# Varying an antibody Fv against a transposase zinc-finger protein

The target is a transposase IS204/IS1001/IS1096/IS1165 zinc-finger domain-containing protein from Bacillota.

Target sequence: MSNFYYIEEMLSLKEAEVTSLEMLEDKQILHLSIPKKEQCCPHCHTRTSRIKDYRSQTVFIAIVNDLPVYAQFRKRRYSCPACYRTFYPSLSFVQPYQRRSQ

Starting Fv: VH: EVQLVESGGGLVQPGRSLRLSCTASGFSLSSSRMSWVRQAPGKGLEWVAEIVLLGSTIHTEYAESVKGRFTISRDDSKSIVYLQMNSLRTEDTALYYCTRRNRRTPGSPPEPPKKTRVWGKGTTVTVSS VL: DIQMTQSPSSVSASVGDRVTITCRASQSILLFLNWYQQKPGKAPKLLIIAAKKLQSGVPSRFSGSGSGTDFTLTISSLQPEDFASYFCQQDFDYPYTFGGGTKVEME

Computed backbone of the complex, before any changes:
């Protein structure tokens, strides 16, 4: 119980909403929902809400009560209508090095 | 005792439908991830579908090979998980296992320990002309 | 979908042999890998979860290793009851795909 308050605080409520916590025999899964928001293209700064597709991601968060806790969520790949490039918005709770272990 | 009993298998022609049932005892479906896994004769295991309550939402997922044709559902009051199989093909011929994985959420009532993973004995589906 | 490539597809071995089975994921699955044993006419039996965690009642001659994409099941000294088929399964992302299986046969 108390250990999850720390994790929830780390996961900024503006970036993601915790939809459930699942406790399994070997791990715990924090299910997140990422709200759809207008994004700024990192290449040309055009605002876009255009979605190309979705990708699931699982990241390690912490060891709690001797069990690993992972966050699971679906992130959106946005497309820029001006420069036609695609991107994933940055999420403050996803470290670049955590993606590498996927 | 924790037990899974599958039924509803049989011989059907391609294009027809079958409904499989998995009768669960010894646990609550609300504390479970329930899945169907199939095995064609002499072949390996193939994950087919899963149903689980995440938060207040019943979540379902399907293998691409069955998406749009199969529907997993549950009746918590009867402790039964269903697999509705429409537009059956010969490649759907297999022994269909029902499986359970124990899971908990905060505020769930405690359950007696053990058997976190359970498999039924399976029910055979044969799709042939 | 995450493809699970299991090798070898079969191995002939004698009692007392060390048997190694490998499983490779098409993308990182962290530690989200399970190993199953299946004997003819029976449902699969879970041996290992989280790549390395041996299930209760499974003999210590079974061990799992690996993380990311490459995983190994090892039987340190094969016993008569170990002649069976073995399957890996990832439970990282839907669909929760299985490897093709490895049949361990008596030589």

The site centres on a target loop, L24 to K27, that carries the acidic pair E25 and D26. Nearby strands present another acid, E22, along with M23, I29, H31, T58 and Y70. In the starting complex, VH arginines form salt bridges with the acids, while VL F32 rests against the target's K27, I29 and Y70.

Antibody residues are marked VH or VL and numbered sequentially along each chain; unmarked residues belong to the target. The structures and binding effects may be plausible, but all are computed and none is measured. Each design is built on and compared with the reference, the best design so far, beginning with the starting Fv.

## 1. VH R104E/R117L

VH R104E/R117L is expected to reduce affinity. In the reference, VH R104 lies against M23 and pairs with it backbone to backbone, while VH R117 forms a salt bridge with E25. The variant has no reliable modelled position, but removing two positive charges and adding a negative one plausibly suits this acidic site poorly.

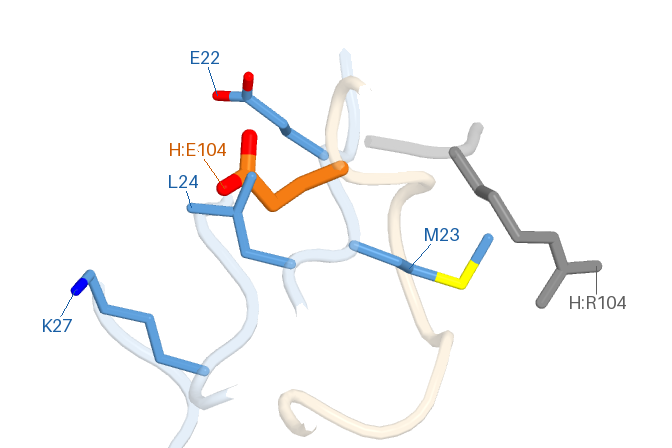
VH R104E is overlaid on the reference pose, with the old side chain gray, the new one orange, and target E22, M23, L24 and K27 blue. In every panel, a dashed line is a polar contact in that particular model; the text goes by what most predictions agree on, which may be fewer bonds.

## 2. VH R101H/R104N and VL K53Y

With VH R101H/R104N and VL K53Y, the modelled interaction gets much weaker. VH R101 normally touches L24 and pairs with E25 and D26, and VL K53 hydrogen-bonds to the E25 backbone. The new contacts are uncertain, though lost positive charge is again a possible cause.

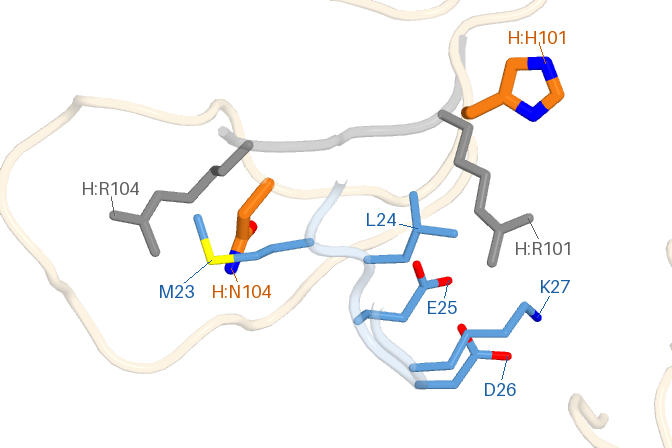
VH R101H/R104N is superimposed on the reference pose beside target M23 through K27.

## 3. VH R103S and VL Q55Y

VH R103S with VL Q55Y is predicted to improve binding and becomes the reference. Serine trades the arginine's salt bridge with E22 for a hydrogen bond, and VH L54 now also packs against E22. A smaller side chain may let the loops settle closer. VL position 55 makes no lasting target contact before or after, but an indirect contribution remains possible.

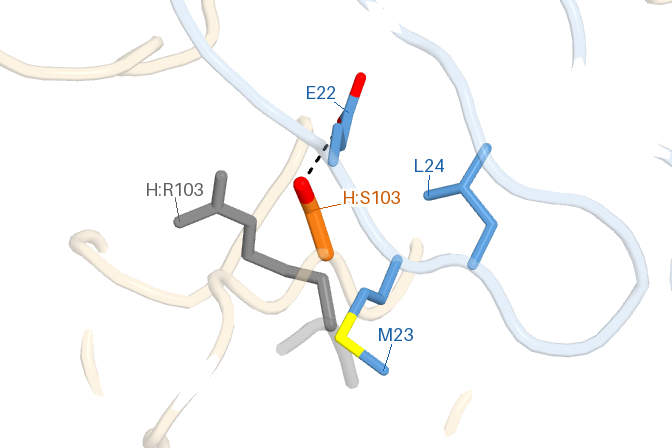
VH R103S is shown with target E22, M23 and L24.

## 4. VH R101N and VL A50L/D93K

VH R101N with VL A50L/D93K is far less likely to bind, by the model. The changes remove the VH R101 salt bridges, enlarge VL A50 beside D26, and reverse the charge of VL D93, which contacts Q57 and hydrogen-bonds to T58. No dependable complex emerges, and any of the three could be responsible.

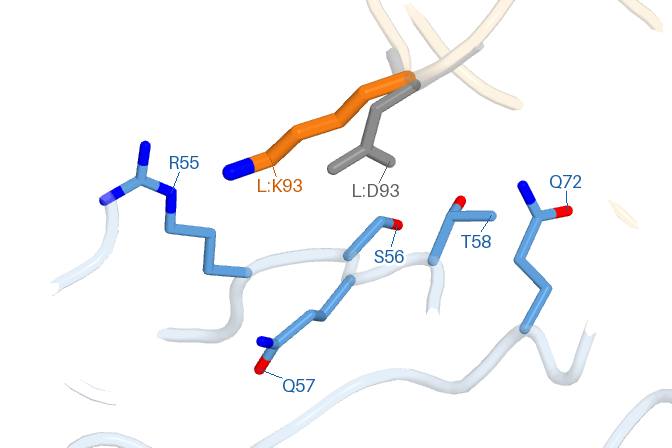
VL D93K is placed on the reference pose near target R55 through T58 and Q72.

## 5. VH R117Y and VL D91E/D93N

Combining VH R117Y with VL D91E/D93N underperforms badly in silico. Tyrosine cannot reproduce the VH R117 salt bridge to E25. In CDR-L3, VL D91, which has a backbone hydrogen bond with K27, grows longer, and VL D93 loses its charge beside T58. The model cannot settle on a binding mode, so these effects stay unresolved.

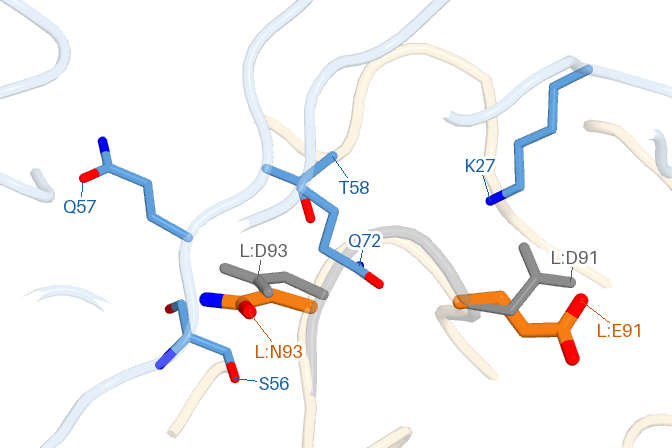
VL D91E/D93N is overlaid on the reference pose with target K27, S56, Q57, T58 and Q72.

## 6. VH R117K and VL D91Q/D93Y

VH R117K with VL D91Q/D93Y is expected to reduce affinity sharply. Lysine preserves the positive charge that faces E25, but CDR-L3 loses both aspartates and gains a bulky ring near T58. Although the resulting geometry is uncertain, keeping that VH charge is evidently not enough in this combination.

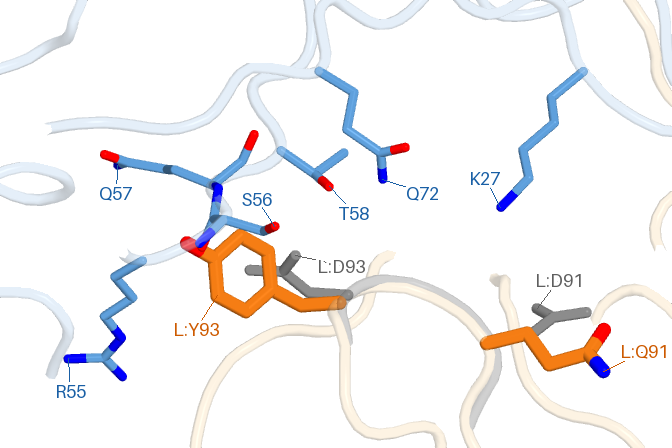
VL D91Q/D93Y is drawn on the reference pose with target K27, R55 through T58 and Q72.

## 7. VH R33P/L54I

VH R33P/L54I is predicted to impair binding severely. VH R33 forms a salt bridge with E22, and VH L54 lies against E22 and H31. Proline removes the charge and constrains the backbone, while isoleucine branches closer to the main chain than leucine. Either might spoil the fit around E22, but there is no trustworthy pose to tell which.

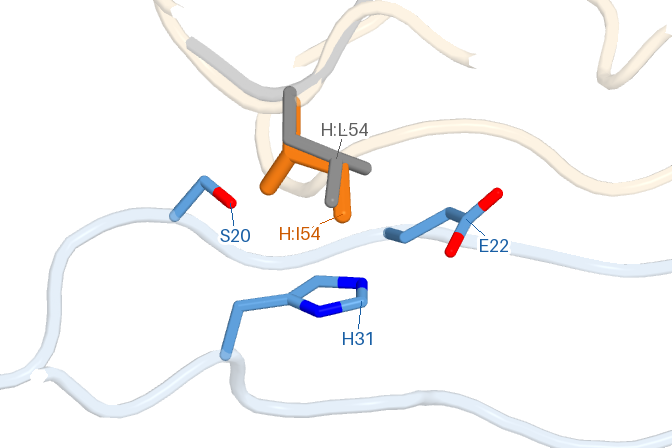
VH L54I is superimposed on the reference pose beside target S20, E22 and H31.

## 8. VL F92I/D93N

The modelled interaction gets far weaker with VL F92I/D93N. In the reference, VL F92 covers T58 and Y70, and both changed residues hydrogen-bond with T58. The variant cannot be placed with confidence. Asparagine is close to aspartate in size, so suspicion falls on the lost charge, altered hydrogen bonding or the missing ring next door.

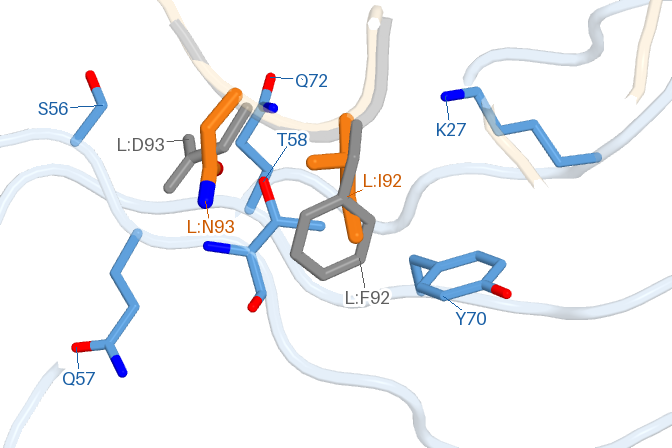
VL F92I/D93N is overlaid on the reference pose with target K27, S56 through T58, Y70 and Q72.

## 9. VH R117N and VL A50N/Y96N

By the model, VH R117N with VL A50N/Y96N is much less likely to bind. VL A50 only grazes D26, as VL Y96 does Q72, so the clearest loss is the VH R117 salt bridge to E25. Removing the tyrosine could also disturb the Fv's own packing. No clear binding mode is found to distinguish these ideas.

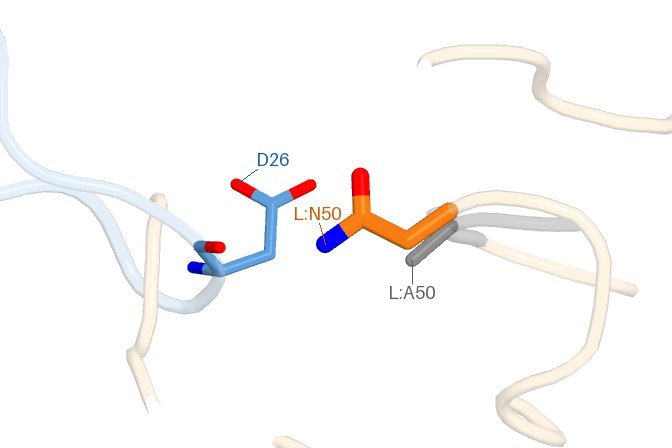
VL A50N is placed on the reference pose next to target D26.

## 10. VH H59Y and VL Q27Y

VH H59Y with VL Q27Y leaves predicted binding about the same, so design 3 remains the reference. Where histidine only brushes R74, VH Y59 hydrogen-bonds to T19 and S20 and packs against S20 and H31. VL Y27 makes no consistent contact. Elsewhere, the VH R101 bridge to E25 and the VL F92 packing against T58 disappear, which may cancel the gains.

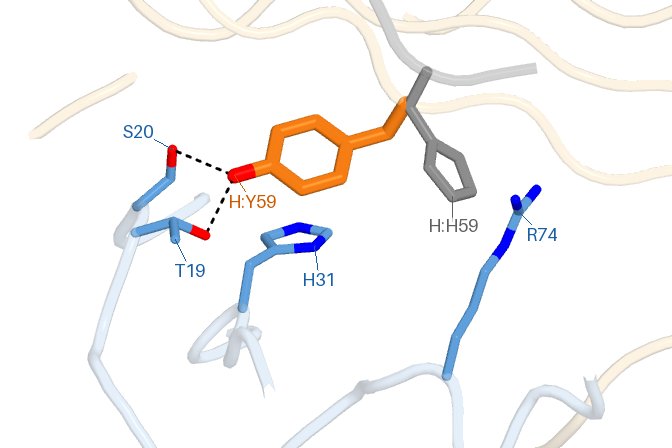
VH H59Y is shown with target T19, S20, H31 and R74.

## 11. VH S103K and VL D93H

VH S103K with VL D93H underperforms by a wide margin in silico. A long cation replaces the serine that hydrogen-bonds to E22, and a ring replaces the aspartate beside Q57 and T58. Lysine could in principle pair with E22, but the model finds no convincing complex. Crowding there or loss of the VL carboxylate could explain this.

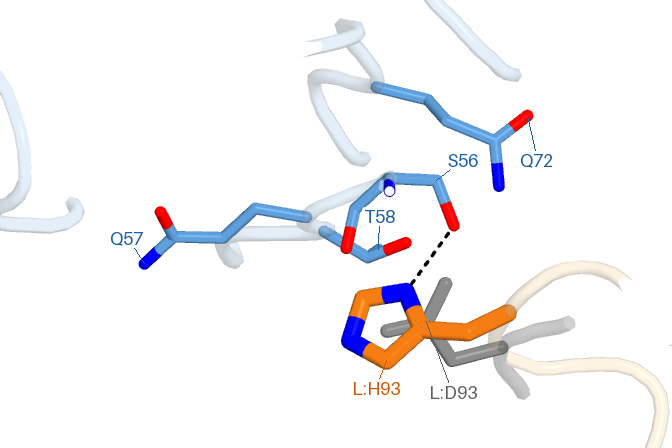
VL D93H is drawn on the reference pose with target S56, Q57, T58 and Q72.

## 12. VH H59F and VL L31D/A50N

VH H59F with VL L31D/A50N is expected to enhance affinity, and all three changes enter the reference. Where alanine scarcely reaches D26, VL N50 packs against it and hydrogen-bonds to K27. VH T116 also gains packing against E25. Neither VH position 59 nor VL position 31 holds a steady contact here, yet the visible bond does not prove that the asparagine drives the gain.

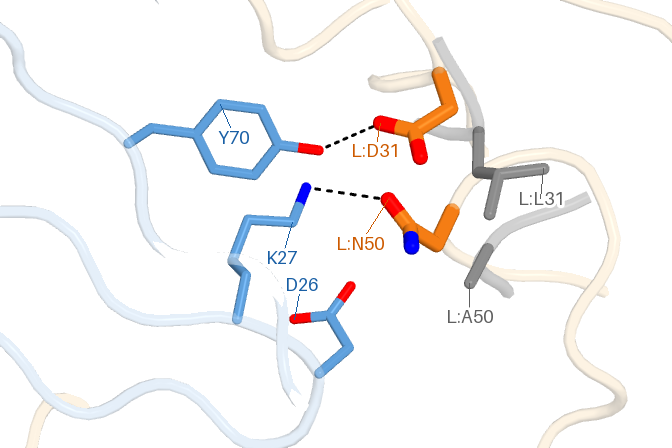
VL L31D/A50N appears with target D26, K27 and Y70.

## 13. VL N50A/F92I

With VL N50A/F92I, the modelled interaction gets stronger, making this the reference. Alanine gives up the K27 hydrogen bond but stays against D26. VL I92 keeps the packing against T58 and adds a backbone hydrogen bond with Q72, while VL L30 now reaches T58 too.

The K27 bond is therefore dispensable here. Because VL F92I also features in design 8, VL D93N becomes the likelier cause of that loss, although the backgrounds differ.

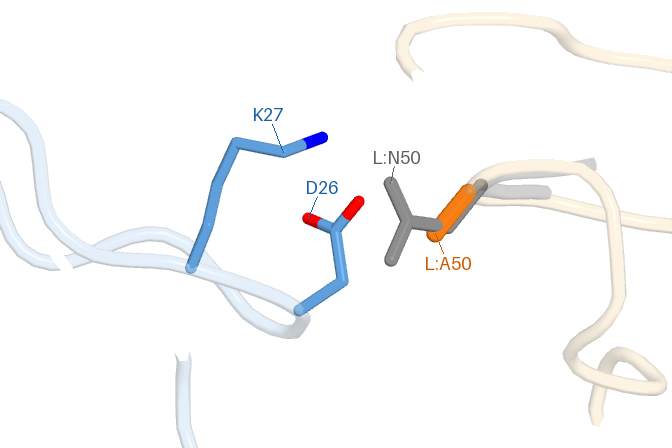
VL N50A is shown beside target D26 and K27.

## 14. VH R101L/T116H and VL D93E

VH R101L/T116H with VL D93E roughly matches the reference in silico and is not kept. Leucine retains contact with L24, shedding both the salt bridge to D26 and a likely repulsion from K27, effects that may balance. Histidine preserves the threonine's hydrogen bond and packing with E25. VL D93, which in this reference hydrogen-bonds to S56, becomes a glutamate that only skims it but keeps the negative charge.

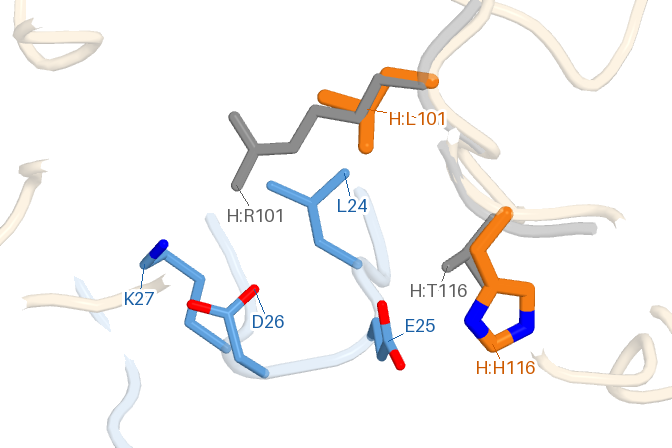
VH R101L/T116H appears with target L24, E25, D26 and K27.

## 15. VH R104Y/T116K

Expected affinity is little changed by VH R104Y/T116K, and the reference stands. Tyrosine maintains both the packing and the main-chain hydrogen bond with M23, neither of which requires a charge. Lysine still touches E25 but loses the hydrogen bond, perhaps offset by a new one from VL Y55 to the same acid.

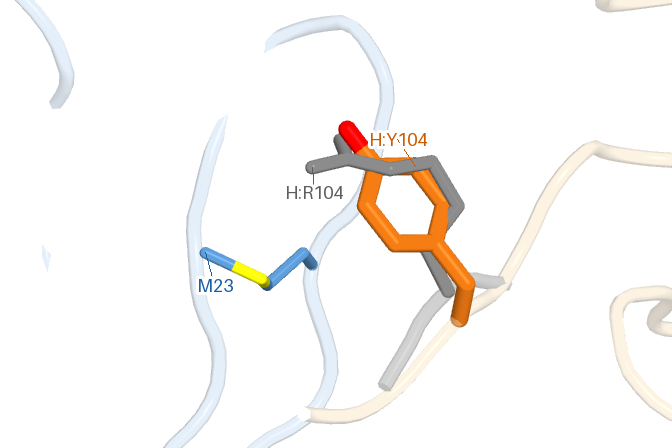
VH R104Y is shown against target M23.

## 16. VH T105V and VL S28T

VH T105V with VL S28T is predicted to make little difference to binding and is not carried forward. Valine resembles threonine in shape and, like it, only grazes L21 and M23. VL position 28 has no persistent contact with either side chain. Such mild changes at the periphery probably leave the interface undisturbed.

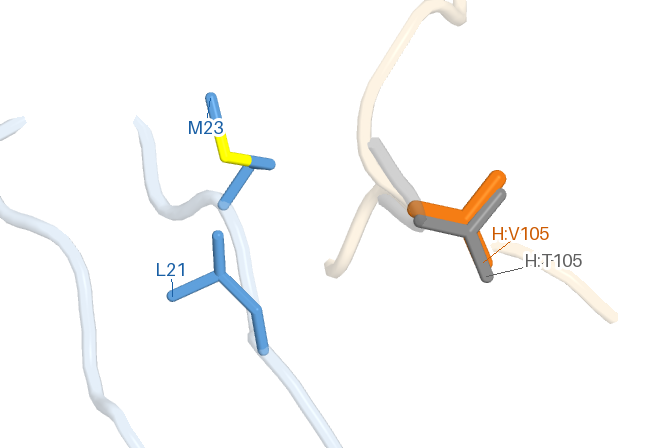
VH T105V appears near target L21 and M23.

## 17. VL S28Y/D31M/A50N

VL S28Y/D31M/A50N is expected to reduce affinity greatly. In the reference, VL D31 hydrogen-bonds to Y70, which methionine hardly touches. VL N50 bonds to the D26 backbone, and VL Y28 finds no steady partner. The Fv shifts, gaining some contacts but losing VL L30 packing against T58 and Y70 and the VH T116 hydrogen bond to E25. Since design 12 accommodates VL N50, losing the aspartate is a reasonable, unproven explanation.

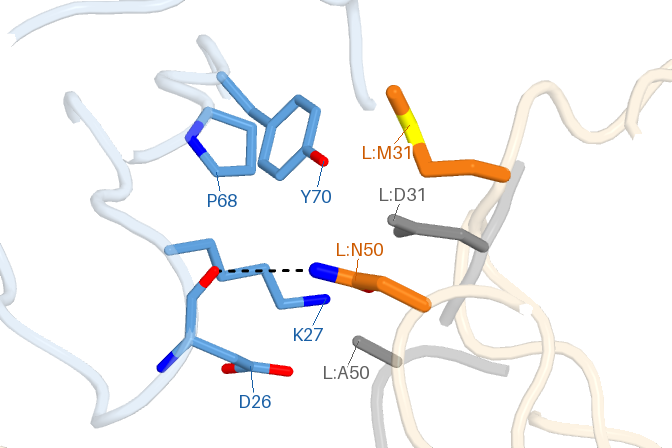
VL D31M/A50N is shown with target D26, K27, P68 and Y70.

## The resulting Fv

Design 13 is the best overall. It carries VH H59F/R103S and VL L31D/Q55Y/F92I and far outperforms the starting Fv in silico, with moderate confidence in its predicted interface.

Final Fv: VH: EVQLVESGGGLVQPGRSLRLSCTASGFSLSSSRMSWVRQAPGKGLEWVAEIVLLGSTIFTEYAESVKGRFTISRDDSKSIVYLQMNSLRTEDTALYYCTRRNSRTPGSPPEPPKKTRVWGKGTTVTVSS VL: DIQMTQSPSSVSASVGDRVTITCRASQSILDFLNWYQQKPGKAPKLLIIAAKKLYSGVPSRFSGSGSGTDFTLTISSLQPEDFASYFCQQDIDYPYTFGGGTKVEME

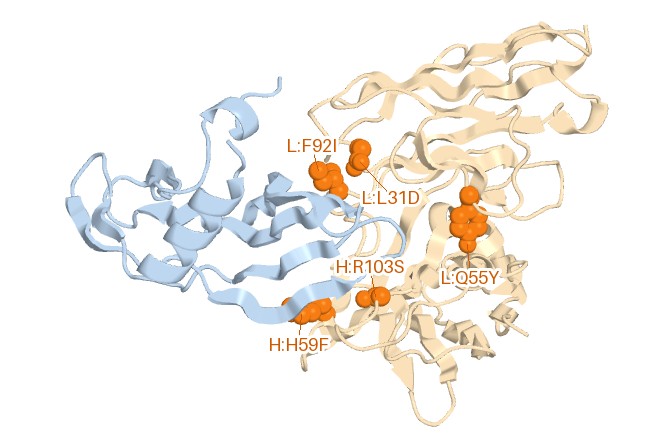
The whole final complex shows the target in pale blue, the Fv in pale orange, and side chains that differ from the start as orange spheres.

## What this target wants

Around E22, the predictions favor a mixed environment: a salt bridge from VH R33, aliphatic packing from VH L54 and a small hydrogen-bond donor at VH 103. M23 is held through the backbone and packing of VH 104, where arginine or tyrosine serves.

Along the acidic loop, they favor a polar contact from VH 116 to E25 and close packing from VL I49 and VL A50. VH 101 appears to need a side chain that can cover L24, such as arginine or leucine. VH R117 is prudent to keep: it is not among the final design's main contacts, but every combination replacing it underperforms.

Across I29, T58 and Y70, the model favors hydrophobic packing from VL L30, VL F32 and VL I92, flanked by acids at VL 31 and VL 93 that can accept hydrogen bonds from Y70 and S56. Every design that removes the negative charge at VL 93 fares far worse, while the one with glutamate holds level.

The predictions argue against removing those VL acids, stripping several positive charges from around the acidic loop, or pairing proline at VH 33 with isoleucine at VH 54. Because every design combines changes, each single-position preference remains an inference.